# Binder variants against a pollen Ole e 1 family protein

The target is a pollen Ole e 1 allergen and extensin family protein from Mesangiospermae.

Target sequence: MASNQLTISLCTLLLLQLTFLPPTSAYEASEKKVDVVVEGKVYCQSCDHYGSWSLSEAEPIPSAKVSVICRNHLRQVSFYKAYQTDEHGYFYAQLDGFKMGHNILDHPLQSCYVKLVSSPIAKCSLLSNVNYGINGAPLRYENKILRGSHYEAVVYAAGPLAFRPAHCPPETHV

Starting binder sequence: MTEEQKQILKKLEAYHAKVKAGGPDALSPEEHNDFRFLLLKLHRRLKGTEYEESFKKKFNVSFN

This is the structural model for those sequences.
């Protein structure tokens, strides 16, 4: 009785140690993550285009803040996060934890939008509704999917968006 | 390629080498996000240039 229990325990420990090797498939097969990314660009609108939606001569704004907001088919906020633009005025917003469920109205194209939040440039910090930056810019799918060994990301676009200069000189050269 | 693009490429190469040597867990979640971010950023600059295909091959990635 005691030697059978000891023998079983020793075999169990040996089997557990033999099977404790990390599964090779865990890192070689590397479960692909299908991530949702929203990208876009934030500008300072040129004073020469004041009152329009033109971004001709607009300058990108580094470190501008935008938010991605998603609402599900029940009109509840299902995702909200702020992001900053890089040194070229681009943002690349990974929607960590976003869940699409089975309802088509929960799809990012139907449920998510991008709003301007703030500009770090005091001289160019007024919100504008260029491409709906105040009300919420819709997403577009432009057939962009990043695929790699350990990643899959579906990339949506929004904007471009723009802040306005706080002060524009009177138009005297036209 | 600009000097900025070369610096992004070097950072991508460093991430790629870490994953190749130690598997996907060699990068933190934040580093994985940065790697993906830099892939997208550099591809935007290289798209339509002579460097695009070698970039995609180097990192074993595709963009539809």
């Amino acid at each position: 009785m005691a030697s059978n229990q000891l023998t079983i325990s020793l075999c169990t420990l040996l089997l557990l140690q033999l099977t404790f090797l990390p599964p090779t498939s865990a890192y070689e097969a590397s479960e692909k993550k299908v991530d949702v990314v929203v990208e876009g660009k934030v500008y300072c609108q040129s004073c020469d285009h004041y009152g329009s939606w033109s971004l001709s001569e607009a300058e990108p704004i580094p470190s501008a803040k935008v938010s991605v907001i998603c609402r599900n088919h029940l009109r509840q906020v299902s995702f909200y996060k702020a992001y900053q633009t890089d040194e070229h005025g681009y943002f690349y917003a990974q929607l960590d934890g976003f869940k699409m469920g089975h309802n088509i109205l929960d799809h990012p194209l139907q449920s998510c939008y991008v709003k301007l939040v703030s500009s770090p440039i005091a001289k160019c910090s007024l919100l504008s509704n260029v491409n709906y930056g105040i009300n919420g810019a819709p997403l577009r799918y432009e057939n962009k999917i990043l695929r790699g060994s350990h990643y899959e990301a579906v990339v949506y676009a929004a904007g471009p968006l723009a802040f306005r200069p706080a002060h524009c000189p009177p138009e005297t050269h036209v | 390629m600009t000097e900025e693009q070369k610096q992004i490429l070097k950072k991508l190469e460093a991430y790629h080498a870490k994953v190749k040597a130690g598997g996907p867990d060699a990068l933190s979640p934040e580093e994985h996000n940065d790697f993906r971010f830099l892939l997208l950023k550099l591809h935007r600059r290289l798209k339509g240039t002579e460097y695009e295909e070698s970039f995609k091959k180097k990192f074993n990635v595709s963009f539809n």

Both the structures and the verdicts on whether binding improves, weakens or holds are computed, not measured.

1. The starting binder is the first template, the design to beat. Tyrosine in place of its Arg36, in helix 2, is predicted to be damaging. The arginine forms a salt bridge with the target's Asp35, hydrogen-bonds to Gln94 and lies against Leu146 and Tyr151. Tyrosine cannot supply that charge, but the new complex is too uncertain to show the cause.

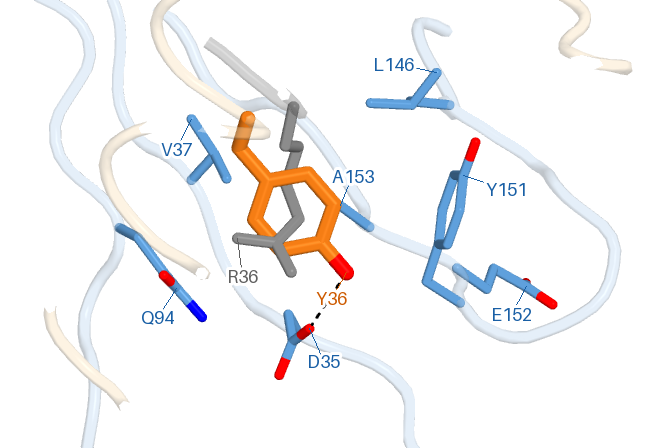
Tyrosine (orange) in place of binder Arg36 (gray), with target residues including Asp35, Gln94 and Tyr151 in blue. Here and below, any dashes link polar atoms that lie close in one sampled model; the discussion ignores those that don't recur across predictions.

2. With phenylalanine in place of Leu40, one turn along the binder's helix, predicted affinity falls. The leucine nestles among the target's Val37, Tyr92, Leu146 and Val155. No reliable arrangement emerges for the variant, so a ring may be too bulky for this hydrophobic patch.

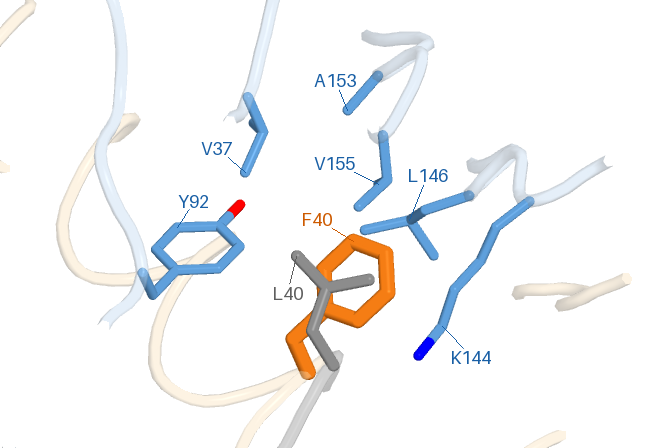
Phenylalanine in place of binder Leu40, with target Val37, Tyr92, Leu146 and Val155.

3. Phenylalanine in place of Arg44, another turn along, is predicted to be damaging. The arginine rests on the target's Tyr90 and hydrogen-bonds to Tyr92. A phenyl ring cannot make that bond, a plausible cost, although this design's placement is uncertain.

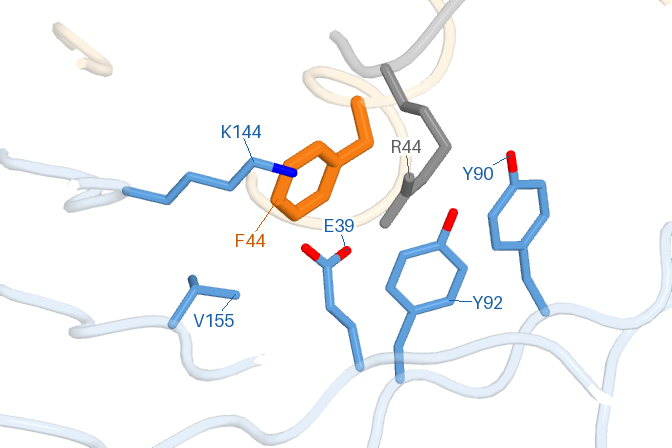
Phenylalanine in place of binder Arg44, with target Glu39, Tyr90 and Tyr92.

4. Methionine in place of Arg45, in helix 2, is predicted to be advantageous, and this design becomes the template. Arginine leans on and hydrogen-bonds to the target's His88, which methionine only grazes, and binder Leu40 loses contact with target Val155. These losses do not explain the gain.

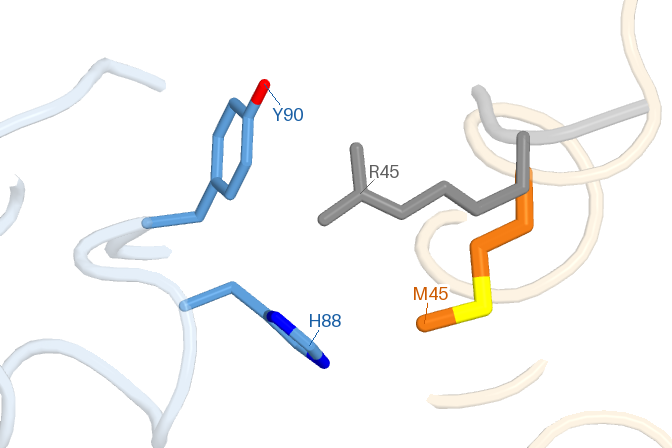
Methionine in place of binder Arg45, with target His88 and Tyr90.

5. Tyrosine in place of Asn60, in the binder's C-terminal tail, makes predicted affinity fall sharply. The asparagine hydrogen-bonds to Ser149 in a target loop. The variant cannot be placed with confidence, but a short polar side chain may suit that spot better than a large ring.

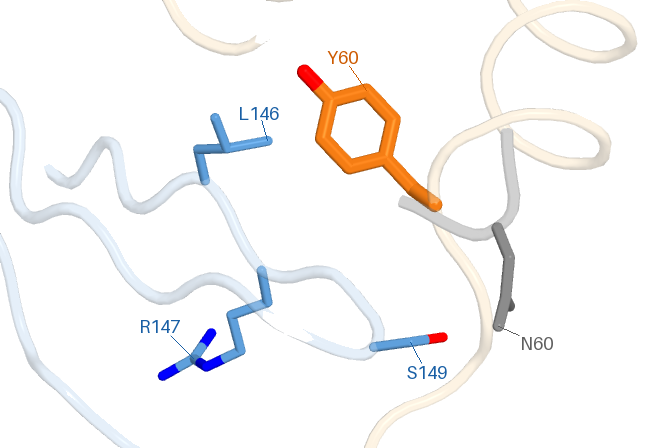
Tyrosine in place of binder Asn60, overlaid on the template's pose, with target Leu146, Arg147 and Ser149.

6. With isoleucine in place of Val61, next along the tail, predicted affinity rises. In the template, valine touches only the target's Leu146, whereas isoleucine also reaches Arg147, so its extra carbon probably improves the packing. Elsewhere, binder Phe63 gains contact with target Lys144, and binder Arg36 leaves target Leu146. Ile61 joins Met45 in the template.

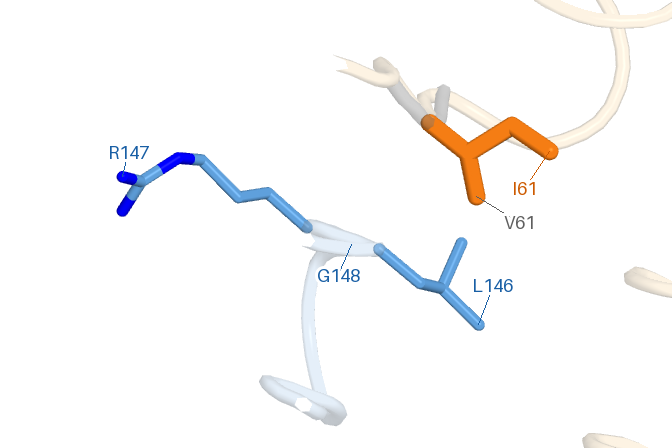
Isoleucine in place of binder Val61, with target Leu146, Arg147 and Gly148.

7. Phenylalanine in place of Arg36 is predicted to be severely damaging. The ring lies against the target's Asp35, Gln94, Tyr151 and Ala153, but arginine's salt bridge and hydrogen bond are gone. Covering polar groups with a rigid ring that cannot bond to them may be costly. Binder Glu4 also stops packing against target His88.

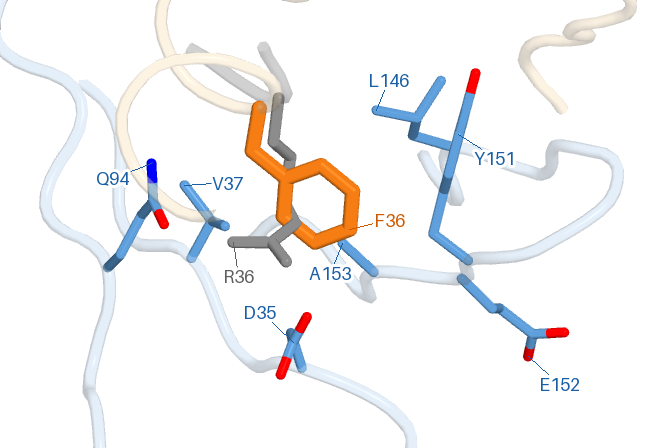
Phenylalanine in place of binder Arg36, with target Asp35, Gln94, Tyr151 and Ala153.

8. Lysine in place of Glu4, in helix 1, lowers predicted affinity. The glutamate sits near the like charge of the target's Glu87, yet touches and hydrogen-bonds to His88. Lysine makes a salt bridge with Glu87 and gives up His88, which suggests that the histidine contacts are worth more than the charge pairing.

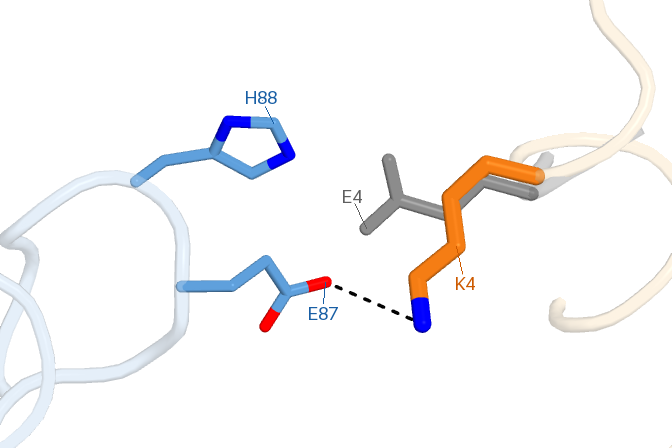
Lysine in place of binder Glu4, with target Glu87 and His88.

9. Phenylalanine in place of Arg44, now on the template carrying Met45 and Ile61, is predicted to be very damaging. The binder sits differently, with residue 44 leaving the target's Tyr90 and Tyr92 for Asp35, Val37, Gln94, Leu146, Tyr151 and Ala153. These new neighbours reflect a rearranged complex and do not imply a better fit.

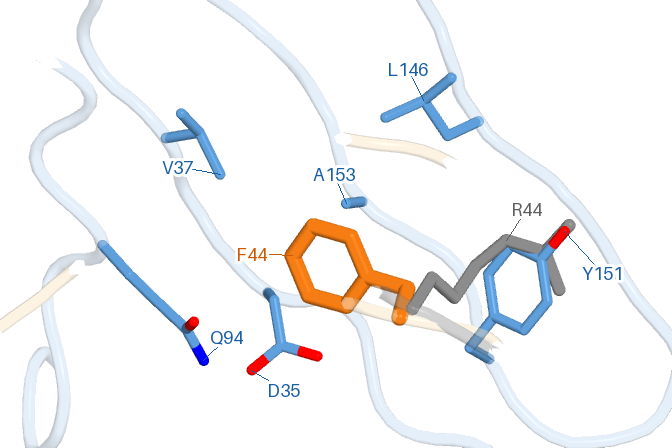
Phenylalanine in place of binder Arg44, with the template overlaid on the new pose near target Asp35, Val37, Leu146 and Tyr151.

10. With isoleucine in place of Arg36, predicted affinity rises sharply. Arginine's bonds to the target's Asp35 and Gln94 disappear, and isoleucine settles against Leu146 and Tyr151. Binder His32 now hydrogen-bonds to target Asp35 and touches Lys33, while binder Leu40 regains target Val155. A compact hydrophobic side chain seems to seat the helix better while a neighbour satisfies the aspartate. The template takes on Ile36.

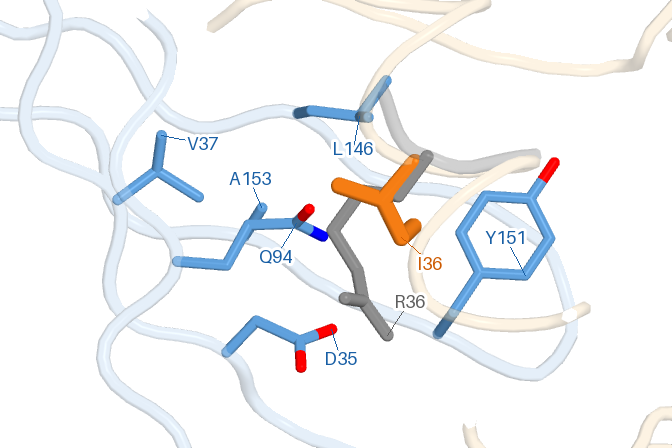
Isoleucine in place of binder Arg36, with target Asp35, Gln94, Leu146 and Tyr151.

11. Histidine in place of Ile36 is predicted to be highly damaging. Isoleucine's packing against the target's Leu146 and Tyr151 gives way to a complex too uncertain to interpret. Taken with tyrosine and phenylalanine, this suggests that rings fit the position poorly.

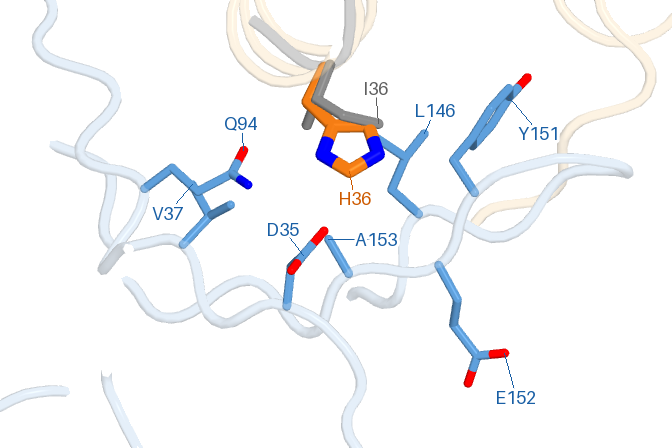
Histidine in place of binder Ile36, with target Asp35, Leu146 and Tyr151.

12. Proline in place of Arg44 makes predicted affinity fall. In this template, arginine forms a salt bridge with the target's Asp86 besides engaging Tyr90 and Tyr92. Proline keeps no consistent contact with the target and, lacking a backbone amide hydrogen, may also disturb helix 2.

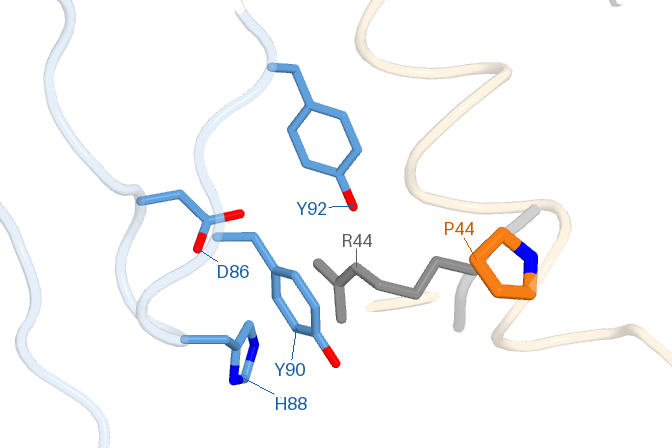
Proline in place of binder Arg44, with target Asp86, Tyr90 and Tyr92.

13. Lysine in place of Phe63, in the tail, is predicted to be severely damaging. The ring lies across the target's Lys144 and Leu146, whereas lysine merely brushes Asn143. Despite some new contacts elsewhere, binder Glu4 and Asn60 lose their hydrogen bonds to the target. The tail probably needs a hydrophobic anchor here.

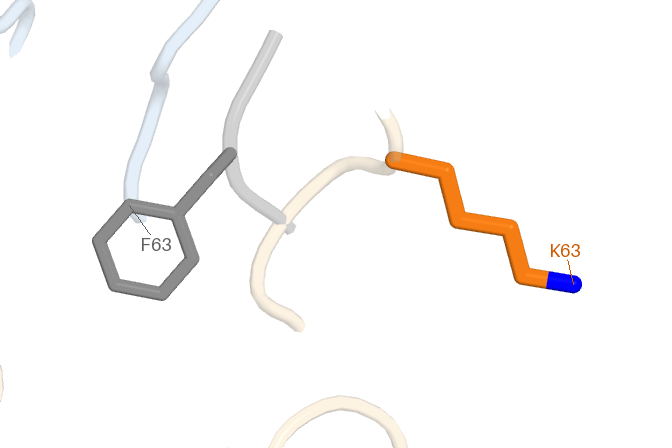
Lysine in place of binder Phe63, with the template overlaid on the new pose and no target residue near enough to draw.

14. With tyrosine in place of Ile61, predicted affinity falls steeply. Isoleucine in this template meets the target's Leu146, Arg147 and Tyr151, while tyrosine meets Lys144 and Leu146. Binder Ile36 loses target Leu146, and binder Asn60 its bond to target Ser149. The larger side chain appears to push the tail out of position.

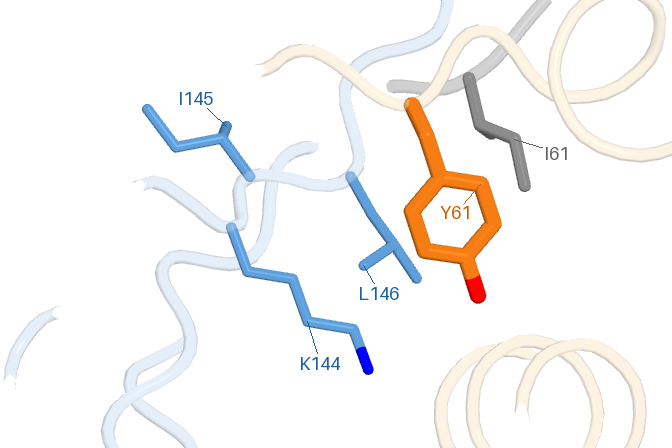
Tyrosine in place of binder Ile61, with the template overlaid on the new pose near target Lys144, Ile145 and Leu146.

15. Aspartate in place of Ser62, also in the tail, is predicted to be damaging. Serine's backbone hydrogen-bonds to that of the target's Arg147, as in paired strands. Aspartate trades this for a salt bridge with the same arginine, and the backbone bond between binder Asn64 and target Ile145 also goes. The salt bridge apparently cannot make up for the lost pairing.

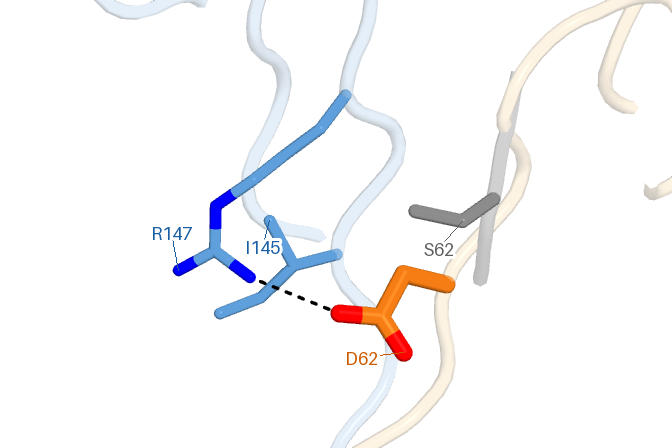
Aspartate in place of binder Ser62, with target Ile145 and Arg147.

16. Leucine in place of Phe37, in helix 2, is predicted to be tolerated, with essentially no change. Both side chains rest against the target's Tyr92, so this hydrophobic contact seems not to require a ring. The template keeps phenylalanine.

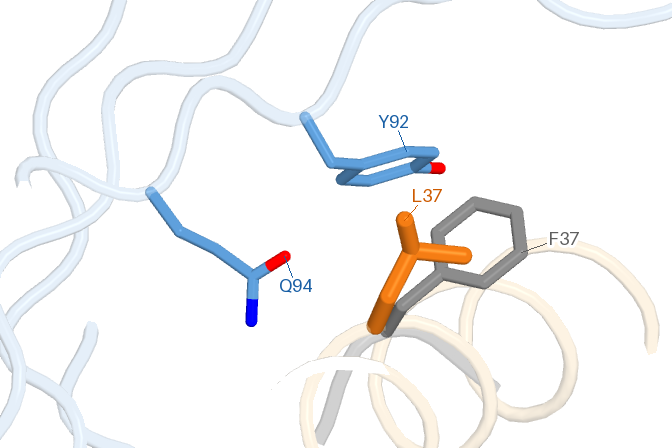
Leucine in place of binder Phe37, with target Tyr92 and Gln94.

17. Leucine in place of Ser62 brings a large fall in predicted affinity. It only skims the target's Ile145 and Arg147, and the tail's backbone bonds to both are lost. As with aspartate, a side chain larger than serine may keep the two backbones from lining up.

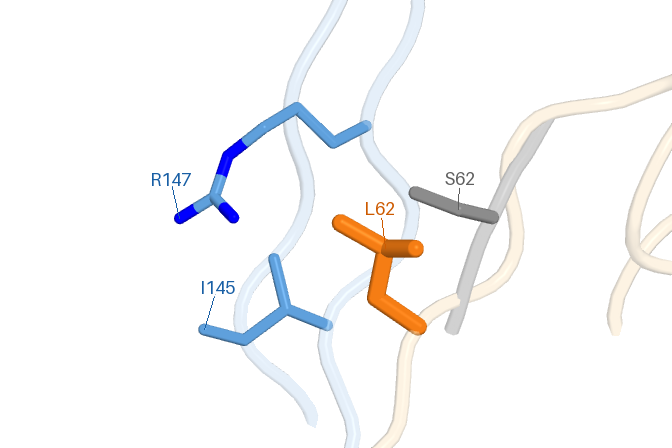
Leucine in place of binder Ser62, with target Ile145 and Arg147.

18. Serine in place of Ile36 is predicted to be very damaging. Where isoleucine fits against the target's Leu146 and Tyr151, serine makes only glancing contact with Asp35, Gln94 and Leu146. Binder His32 also loses its bond to target Asp35. Serine is probably too small and polar to fill the site.

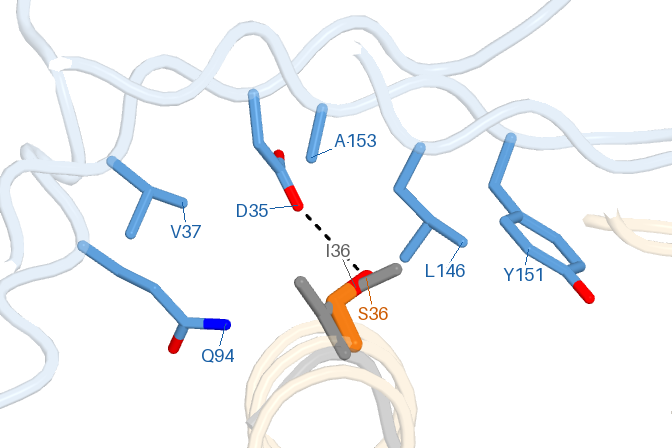
Serine in place of binder Ile36, with target Asp35, Gln94, Leu146 and Tyr151.

The best of the series is design 10, with three replacements: isoleucine in place of Arg36, methionine in place of Arg45 and isoleucine in place of Val61. Its interface is confidently modelled, and its predicted affinity is far above that of the starting binder.

Final binder sequence: MTEEQKQILKKLEAYHAKVKAGGPDALSPEEHNDFIFLLLKLHRMLKGTEYEESFKKKFNISFN

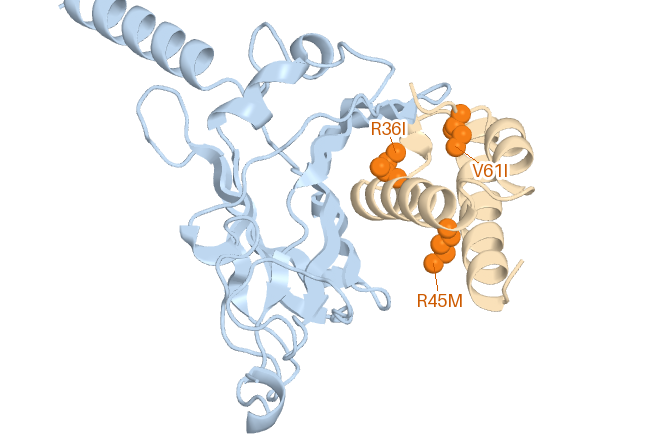
The final complex, with the target pale blue, the binder pale orange and binder Ile36, Met45 and Ile61 as orange spheres.

The predictions favor a binder that covers the hydrophobic surface around the target's Leu146 with both a helix and a tail. On the helix, they favor medium-sized aliphatic side chains, Ile36 and Leu40, while position 37 accepts phenylalanine or leucine. Polar contacts border this core: binder His32 with target Asp35, binder Lys41 with target Asp86 and Glu87, binder Arg44 with target Asp86 and Tyr92, and binder Glu4 with target His88. Methionine is preferred to arginine at binder position 45, for unclear reasons.

In the tail, the predictions favor a short polar Asn60, hydrophobic Ile61 and Phe63, and a small Ser62, with the backbones of residues 62 and 64 bonded to the target's Arg147 and Ile145. They argue against rings at binder positions 36, 40, 44, 60 and 61, serine at 36, lysine at 4 or 63, and gaining a salt bridge at the expense of the tail's backbone pairing.